Designing an antibody against a Rap1a immunity protein

Lysine and arginine carry positive charges on long, greasy stems, and at this site they sit among aromatic rings, prolines and acids. A binder must satisfy the charged groups while covering the nonpolar surface between them. The target is a Rap1a immunity protein domain-containing protein from Hyphomicrobiales, possibly a single domain of it.

Target sequence: MYEIRRISIAAILLAAGLSQPAFSQANVMGVGNLTCKQLIDMGDNEFRTASIISWVGGFASALNMVSMSSGRPVRDLAGIEPEFITKPIVAYCTKYPEKAVFPAIEAFIVRLPEKEFKLPMKP

Starting antibody Fv: VH: EVKLEESGAELVRPGASVTLSCAASGYTFTSSYIHWVKQPPVGGLEWIGTLNPRTGSTAYNQNFKGRATLTADKSSSTAYMELRSLTSEDSAVYYCTREGFDTSDDGGVYYIDYWGQGTSVTVSS VL: DIQMTQSPSSLSASLGGKVTITCQSSQDIIGYIGWYQHKPGKGPRLLIHYTSDLAPDIPSRFSGSGSGRDYSFSISNLEPEDTATYYCLQMLPPPFTFGAGTKLELK

Computed backbone of the complex, before any changes:
Amino acid sequence: MYEIRRISIAAILLAAGLSQPAFSQANVMGVGNLTCKQLIDMGDNEFRTASIISWVGGFASALNMVSMSSGRPVRDLAGIEPEFITKPIVAYCTKYPEKAVFPAIEAFIVRLPEKEFKLPMKP
Amino acid sequence: EVKLEESGAELVRPGASVTLSCAASGYTFTSSYIHWVKQPPVGGLEWIGTLNPRTGSTAYNQNFKGRATLTADKSSSTAYMELRSLTSEDSAVYYCTREGFDTSDDGGVYYIDYWGQGTSVTVSS
Amino acid sequence: DIQMTQSPSSLSASLGGKVTITCQSSQDIIGYIGWYQHKPGKGPRLLIHYTSDLAPDIPSRFSGSGSGRDYSFSISNLEPEDTATYYCLQMLPPPFTFGAGTKLELK
């Protein structure tokens, strides 16, 4: 079981306009629920790389889908090279192996600029 | 070598607008975010906003939202900042900067790695 | 918004000595801090990124450390060229925020 400083993470998410997530076992699955040690222990291979990219991409896309349904700006995901996702998360987890992976994922997302999105007209 | 060449000093009247330019060279212009930073004559540095030159997406400091507009021209590799409704409090040096990322296998995170030389803007009646 | 409280505001030190500058963030910034040297008439220069990682071509007499909300930056074997203003910058959430700066003068 990992412990995250809720106040620190919640404050980062609120400053970036993201809701504070509920921190229970049922609310986060996969790479976002790992400790940094668990992520690093997977080894430097394509499976770990693909797992990070898929999880982070899916999470960021889901946040954008919620923003679109609320008429809010989306975060710019265009043209992001995979290494721009994976290297910061691996670097964080190498430096702080006892911490959770999720804050590094949030750091990637909250730094992305917003772009305008207009809801399409109903068919 | 990475270079950010900023436009020359500006002397403007209150209520006017100014557009500053930042010509980038030595790297792929669309691969990196551009930030703009204000340094008033007294006081510290203040982040104005971020531009993704690839997509035109932006983020702004609330203190400048509605008055600052960040744009880019990909064909000339030049970023622009328009600052409107100038007051004497806008008298400052303005920097354009590049957000770097370490691509080595040792990893890294995003950080501002290169700064322009700064553009002095003076707002006087 | 994250406030960066930088201390001290000014320093005087002797050549060959060592100084330490601190920044405290109002929230956990998970190491997303850089340290910059600023001399009059020039743009700031990156020294340290990500808490402790030296920028290219920066000598190892510059160092950084910290975690959470508490970060330190040190210069050892001080040289005359180290006279400058030093800033920390957090780059976790926008708005990205600077410390107030530390003016270093060599005696």

All structures and binding outcomes here come from computation, and none has been measured. Numbering runs sequentially along each chain, without an antibody numbering scheme. Residues marked heavy-chain or light-chain, and all changes, belong to the antibody; other residues are the target's. Each mutant is made from and compared with the running best.

1. Problem: Heavy-chain Arg54 in CDR-H2 hydrogen-bonds to the Gly79 backbone, and heavy-chain Glu99 in CDR-H3 forms a salt bridge with Arg111. Does R54Y with E99R favour binding? Solution: The pair is predicted to disfavour it strongly. No reliable pose emerges, so the new contacts are unknown. Placing a positive charge opposite Arg111 is a plausible cause, though either change could contribute.

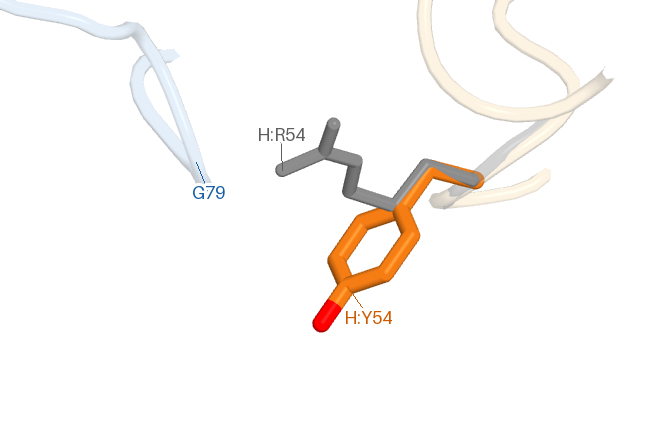
Heavy-chain R54Y near Gly79, overlaid on the earlier pose, with the old side chain gray, the new one orange and the target blue. Dashes in these pictures mark polar contacts in a single prediction; the description keeps to bonds found in a majority of the models.

2. Problem: Light-chain Pro94 in CDR-L3 grazes Val110. What happens to binding with P94L? Solution: Predicted binding decreases. Leucine brushes Val110 through Pro113 without settling against them, and heavy-chain Ser57 loses contact with Lys115. Proline's rigidity may help shape this loop.

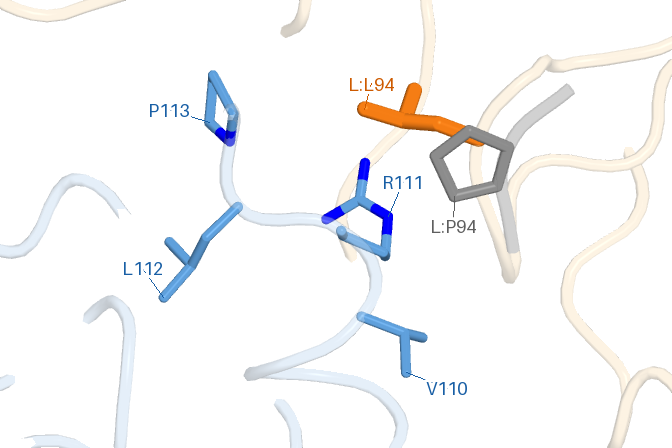
Light-chain P94L with Val110, Arg111, Leu112 and Pro113.

3. Problem: Light-chain Ser52 in CDR-L2 hydrogen-bonds to Lys95. What is the expected effect of S52D? Solution: It is expected to enhance binding. Aspartate forms a salt bridge with Lys95, joining the one from light-chain Asp53. The added attraction apparently outweighs heavy-chain Phe101 losing contact with Lys87 and Pro88. This mutant becomes the running best.

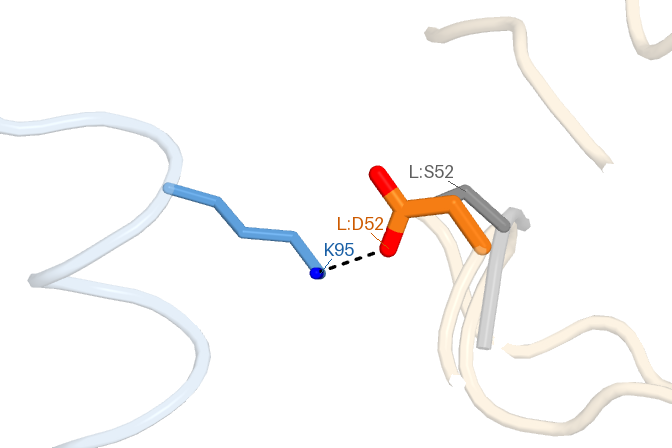
Light-chain S52D with Lys95.

4. Problem: Heavy-chain Tyr33 in CDR-H1 rests against Phe84 and Pro113, while heavy-chain Glu99 pairs with Arg111. Should Y33K with E99T worry us? Solution: Yes, binding is predicted to worsen greatly. The model finds no dependable pose. Losing both an aromatic face and an acid could explain this, but their shares cannot be separated.

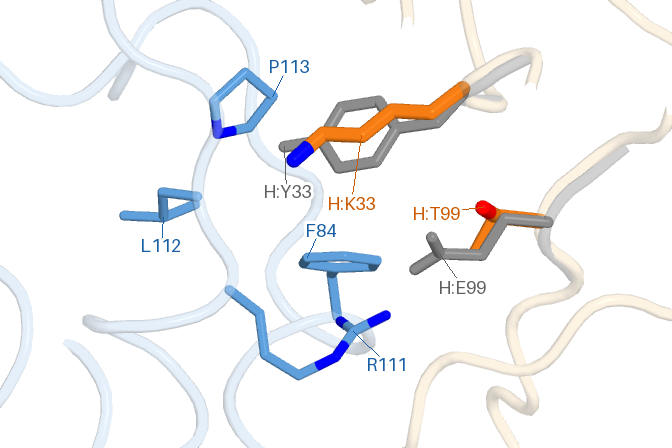
Heavy-chain Y33K and E99T, overlaid on the earlier pose, with Phe84, Arg111, Leu112 and Pro113.

5. Problem: Heavy-chain Ala59 in CDR-H2 lies just within reach of Pro113. Does A59Y favour or disfavour binding? Solution: The prediction is that it disfavours binding. Tyrosine lies against Pro113 and Glu114, and heavy-chain Phe101 regains Lys87 and Pro88, while light-chain Tyr50 leaves Tyr92. These contacts do not clearly explain the decline.

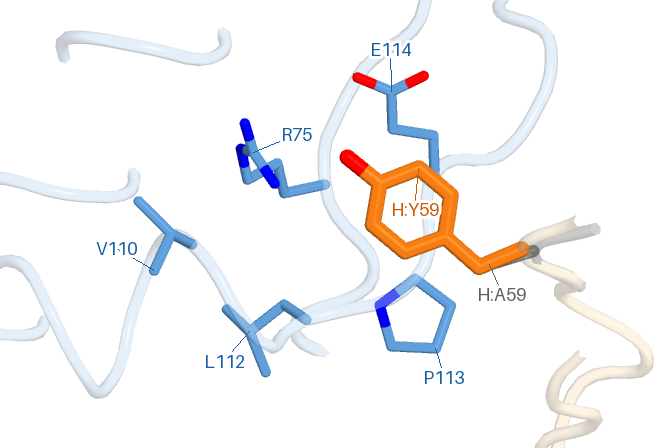
Heavy-chain A59Y with Arg75, Val110, Leu112, Pro113 and Glu114.

6. Problem: Heavy-chain Thr55 hydrogen-bonds to Asp76. Heavy-chain Tyr110 in CDR-H3 contacts Phe84, Pro88 and Arg111 and hydrogen-bonds to the Phe84 backbone. What follows from T55W with Y110K? Solution: Predicted binding falls sharply. Tryptophan trades Asp76 for Ala78 and Gly79, and lysine makes only a backbone hydrogen bond to Arg111. The loss of a polar anchor, of ring packing, or of both is probably responsible.

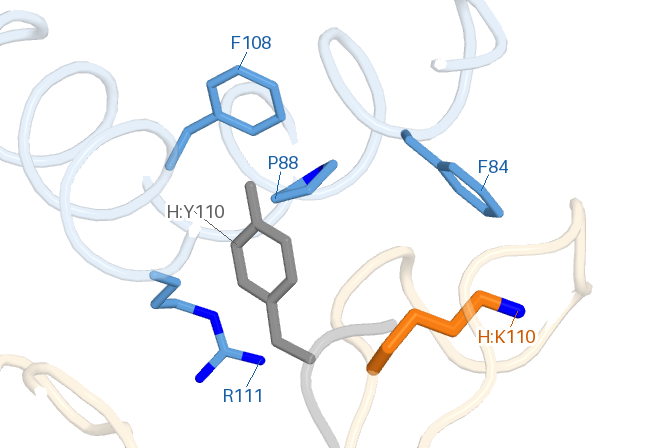
Heavy-chain Y110K with Phe84, Pro88, Phe108 and Arg111.

7. Problem: Light-chain Gln27 in CDR-L1 and light-chain Pro93 in CDR-L3 have no lasting target contact. What should we expect from Q27E with P93E? Solution: The pair is expected to enhance binding. Both glutamates form salt bridges with Arg6, and light-chain Ile30 gains contact with Pro103. Engaging another positive charge likely helps, although neither change is tested alone. This mutant is the new running best.

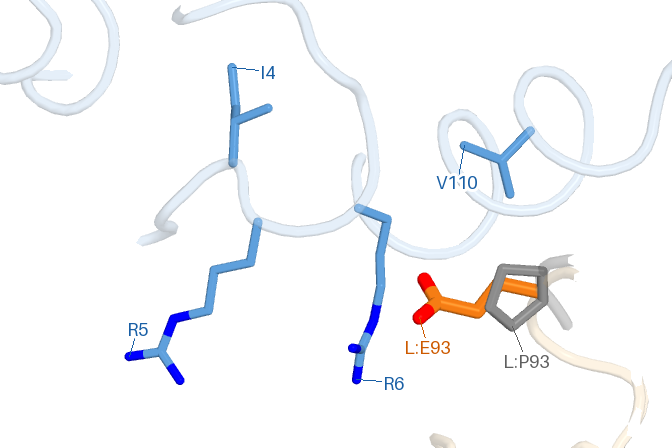
Light-chain P93E with Ile4, Arg5, Arg6 and Val110.

8. Problem: Heavy-chain Gly108 in CDR-H3 makes no consistent contact, and light-chain Tyr50 in CDR-L2 leans on Lys95. Is G108S with Y50F cause for concern? Solution: No, the pair should enhance binding, according to the model. Serine only skims Lys87, Pro88 and Ala91. Phenylalanine nestles against Ala91, Tyr92, Lys95 and Tyr96, with a backbone hydrogen bond to Lys95. Shedding the hydroxyl may let the ring seat better, but serine could also contribute. Both changes enter the running best.

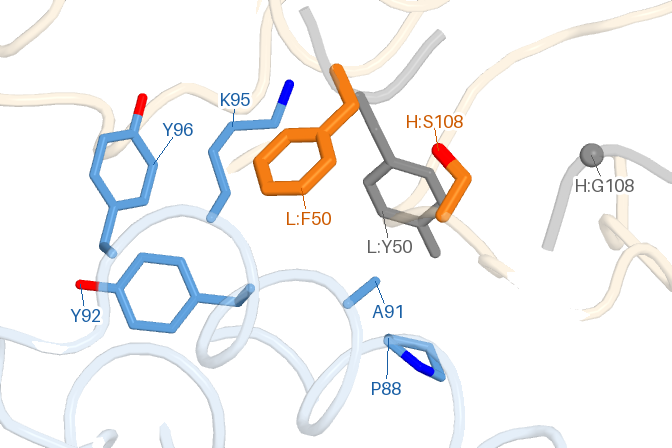
Light-chain Y50F and heavy-chain G108S with Pro88, Ala91, Tyr92, Lys95 and Tyr96.

9. Problem: Light-chain Tyr32 in CDR-L1 covers Ala107, and light-chain Phe50 sits against Ala91, Tyr92, Lys95 and Tyr96. Does Y32P with F50I favour binding? Solution: The pair is predicted to disfavour it heavily. Proline makes no steady contact, and isoleucine retains only Lys95. These smaller side chains probably cannot span the surface that the aromatic rings cover.

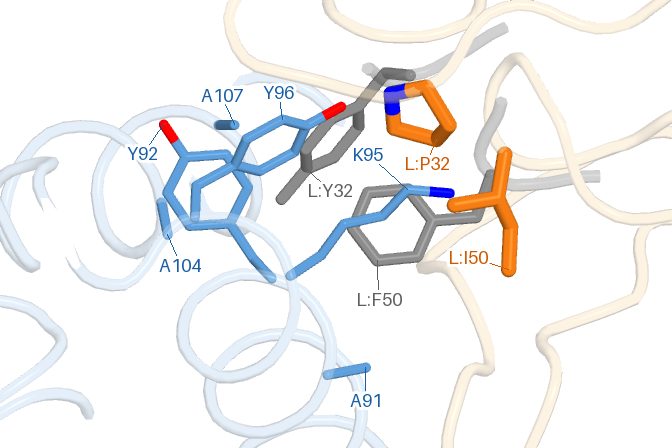
Light-chain F50I and Y32P with Ala91, Tyr92, Lys95, Tyr96, Ala104 and Ala107.

10. Problem: Heavy-chain Glu99 pairs with Arg111, and heavy-chain Phe101 lies across Glu83, Phe84 and Lys87. What happens with E99Y and F101K? Solution: Modelled binding decreases steeply. Tyrosine hardly reaches Arg111, and lysine finds no stable partner. New light-chain contacts with Arg111 apparently cannot offset the combined loss of salt bridge and ring.

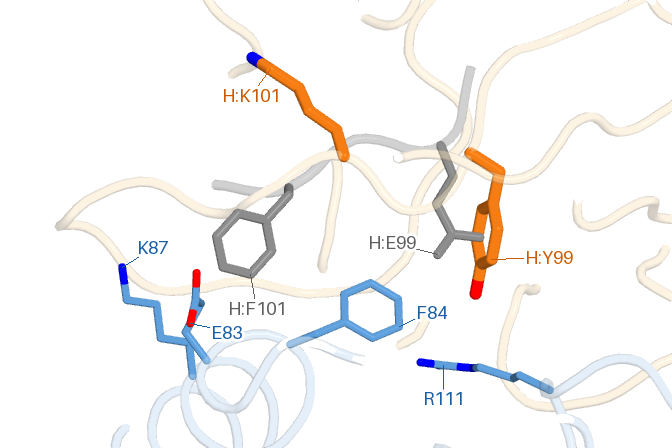
Heavy-chain F101K and E99Y with Glu83, Phe84, Lys87 and Arg111.

11. Problem: Heavy-chain Ser57 hydrogen-bonds to Asp76 and touches Pro113. Heavy-chain Tyr110 now contacts Pro88, Ala107, Phe108 and Arg111. What is the expected effect of S57L with Y110V? Solution: The pair is expected to diminish binding greatly. Leucine touches Asp76 and Lys115 but has no hydroxyl to offer the acid, while valine reaches only Arg111. Either loss could matter.

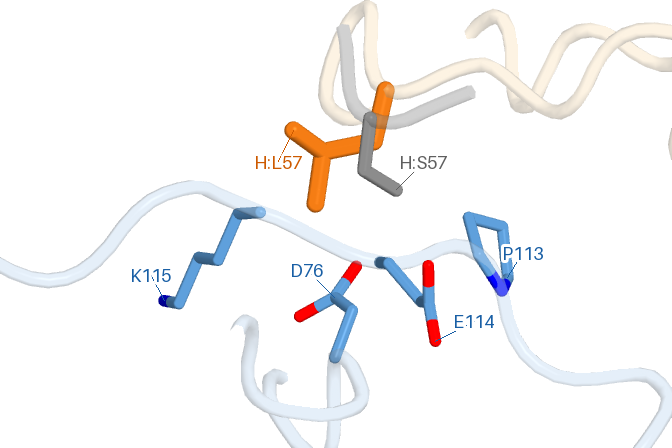
Heavy-chain S57L with Asp76, Pro113, Glu114 and Lys115.

12. Problem: Heavy-chain Asn52 also hydrogen-bonds to Asp76, and heavy-chain Tyr110 lies between Pro88 and Arg111. Should we worry about N52F with Y110D? Solution: Yes, binding is predicted to worsen. Phenylalanine merely brushes the Asp76 loop and Pro113, and aspartate makes just a backbone hydrogen bond to Arg111. Lost packing and the missing Asp76 bond probably hurt, while a new salt bridge from heavy-chain Arg54 to Glu81 may soften the cost.

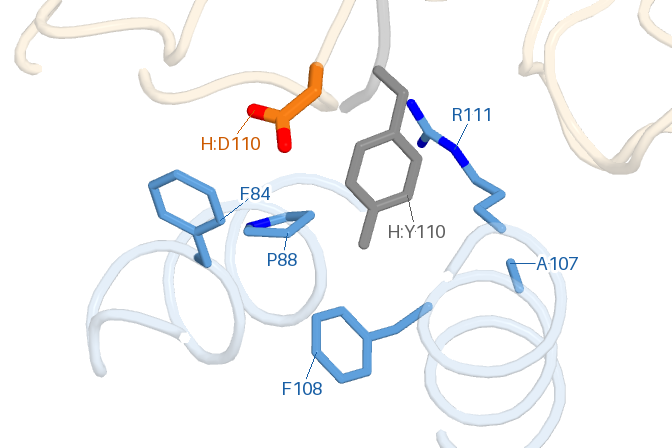
Heavy-chain Y110D with Phe84, Pro88, Ala107, Phe108 and Arg111.

13. Problem: Heavy-chain Thr50 lightly touches Pro113, as light-chain Thr51 does Lys95 and Tyr96. Does heavy-chain T50A with light-chain T51S favour binding? Solution: The model says the pair disfavours it. Alanine loses the target, and serine only grazes Tyr96. Light-chain Pro94 and heavy-chain Tyr110 also shed contacts, so one or both threonines may support the surrounding loops.

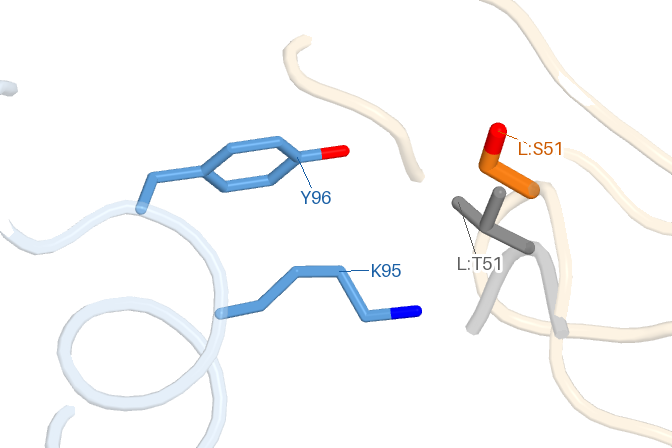
Light-chain T51S with Lys95 and Tyr96.

14. Problem: Heavy-chain Glu99 holds Arg111 by a salt bridge, and light-chain Phe96 in CDR-L3 just reaches the same arginine. What happens with heavy-chain E99Y and light-chain F96Y? Solution: Predicted binding drops a long way. The heavy-chain tyrosine hydrogen-bonds to Arg111, and the light-chain tyrosine rests against it. Neutral contacts seem a poor substitute for the charge pair, a reading that fits every mutant lacking heavy-chain Glu99.

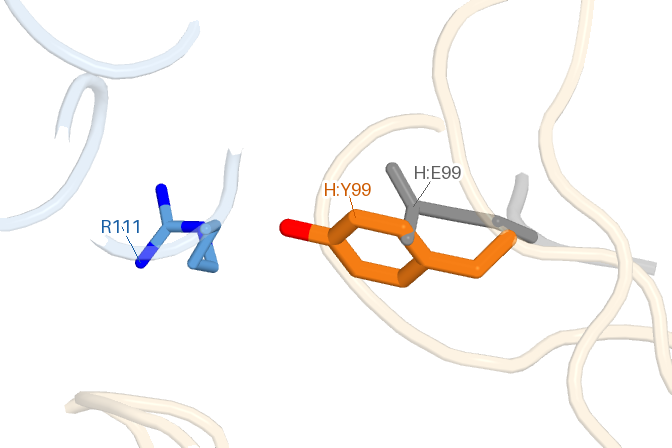
Heavy-chain E99Y with Arg111.

15. Problem: Light-chain Ile30 contacts Tyr92 and Pro103, and light-chain Pro94 now sits against Val110 and Arg111. What should we expect from I30V with P94W? Solution: The pair is expected to diminish binding severely. Valine keeps both partners, while tryptophan lies along Arg111, Leu112 and Pro113. CDR-H2 loses hydrogen bonds to Asp76 and Glu114. As with leucine earlier, a larger residue may disturb the neighbouring heavy-chain loop, though valine could share the blame.

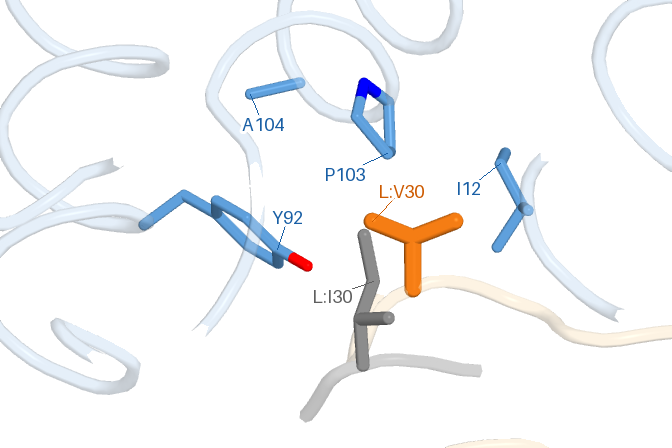
Light-chain I30V with Ile12, Tyr92, Pro103 and Ala104.

The best design overall is mutant 8, carrying light-chain Q27E, Y50F, S52D and P93E with heavy-chain G108S. It is predicted to bind far better than the start, and its interface is modelled with confidence.

Final sequence: VH: EVKLEESGAELVRPGASVTLSCAASGYTFTSSYIHWVKQPPVGGLEWIGTLNPRTGSTAYNQNFKGRATLTADKSSSTAYMELRSLTSEDSAVYYCTREGFDTSDDGSVYYIDYWGQGTSVTVSS VL: DIQMTQSPSSLSASLGGKVTITCQSSEDIIGYIGWYQHKPGKGPRLLIHFTDDLAPDIPSRFSGSGSGRDYSFSISNLEPEDTATYYCLQMLEPPFTFGAGTKLELK

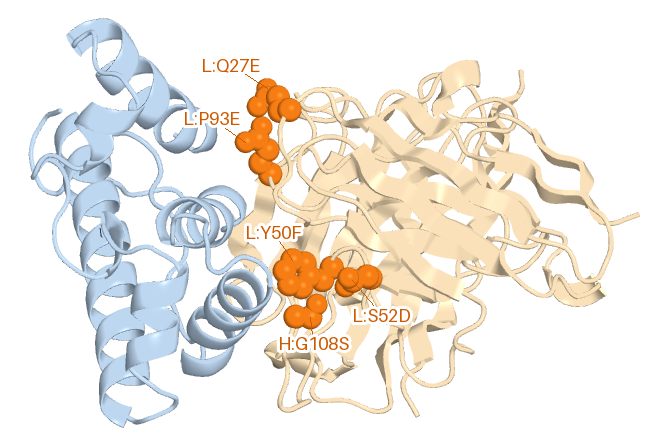
The final complex, with the target pale blue, the binder pale orange and the changed side chains as orange spheres.

For this target, the predictions favour acids facing the basic residues: heavy-chain Glu99 at Arg111, light-chain Asp52 and Asp53 at Lys95, and light-chain Glu93 at Arg6. Light-chain Glu27 arrives with the last of these, but its salt bridge is absent from the final model. The predictions also favour aromatic rings at heavy-chain 33, 101 and 110 and light-chain 32 and 50, covering Pro113 and the helical surface. Around Asp76 they favour small hydrogen-bond donors at heavy-chain 52, 55 and 57.

They argue against removing the acid opposite Arg111, replacing those rings with charged or smaller side chains, crowding Asp76 with nonpolar groups, and enlarging heavy-chain Ala59 or light-chain Pro94. Only S52D, P94L and A59Y are tested singly, so the other preferences are inferred from paired changes.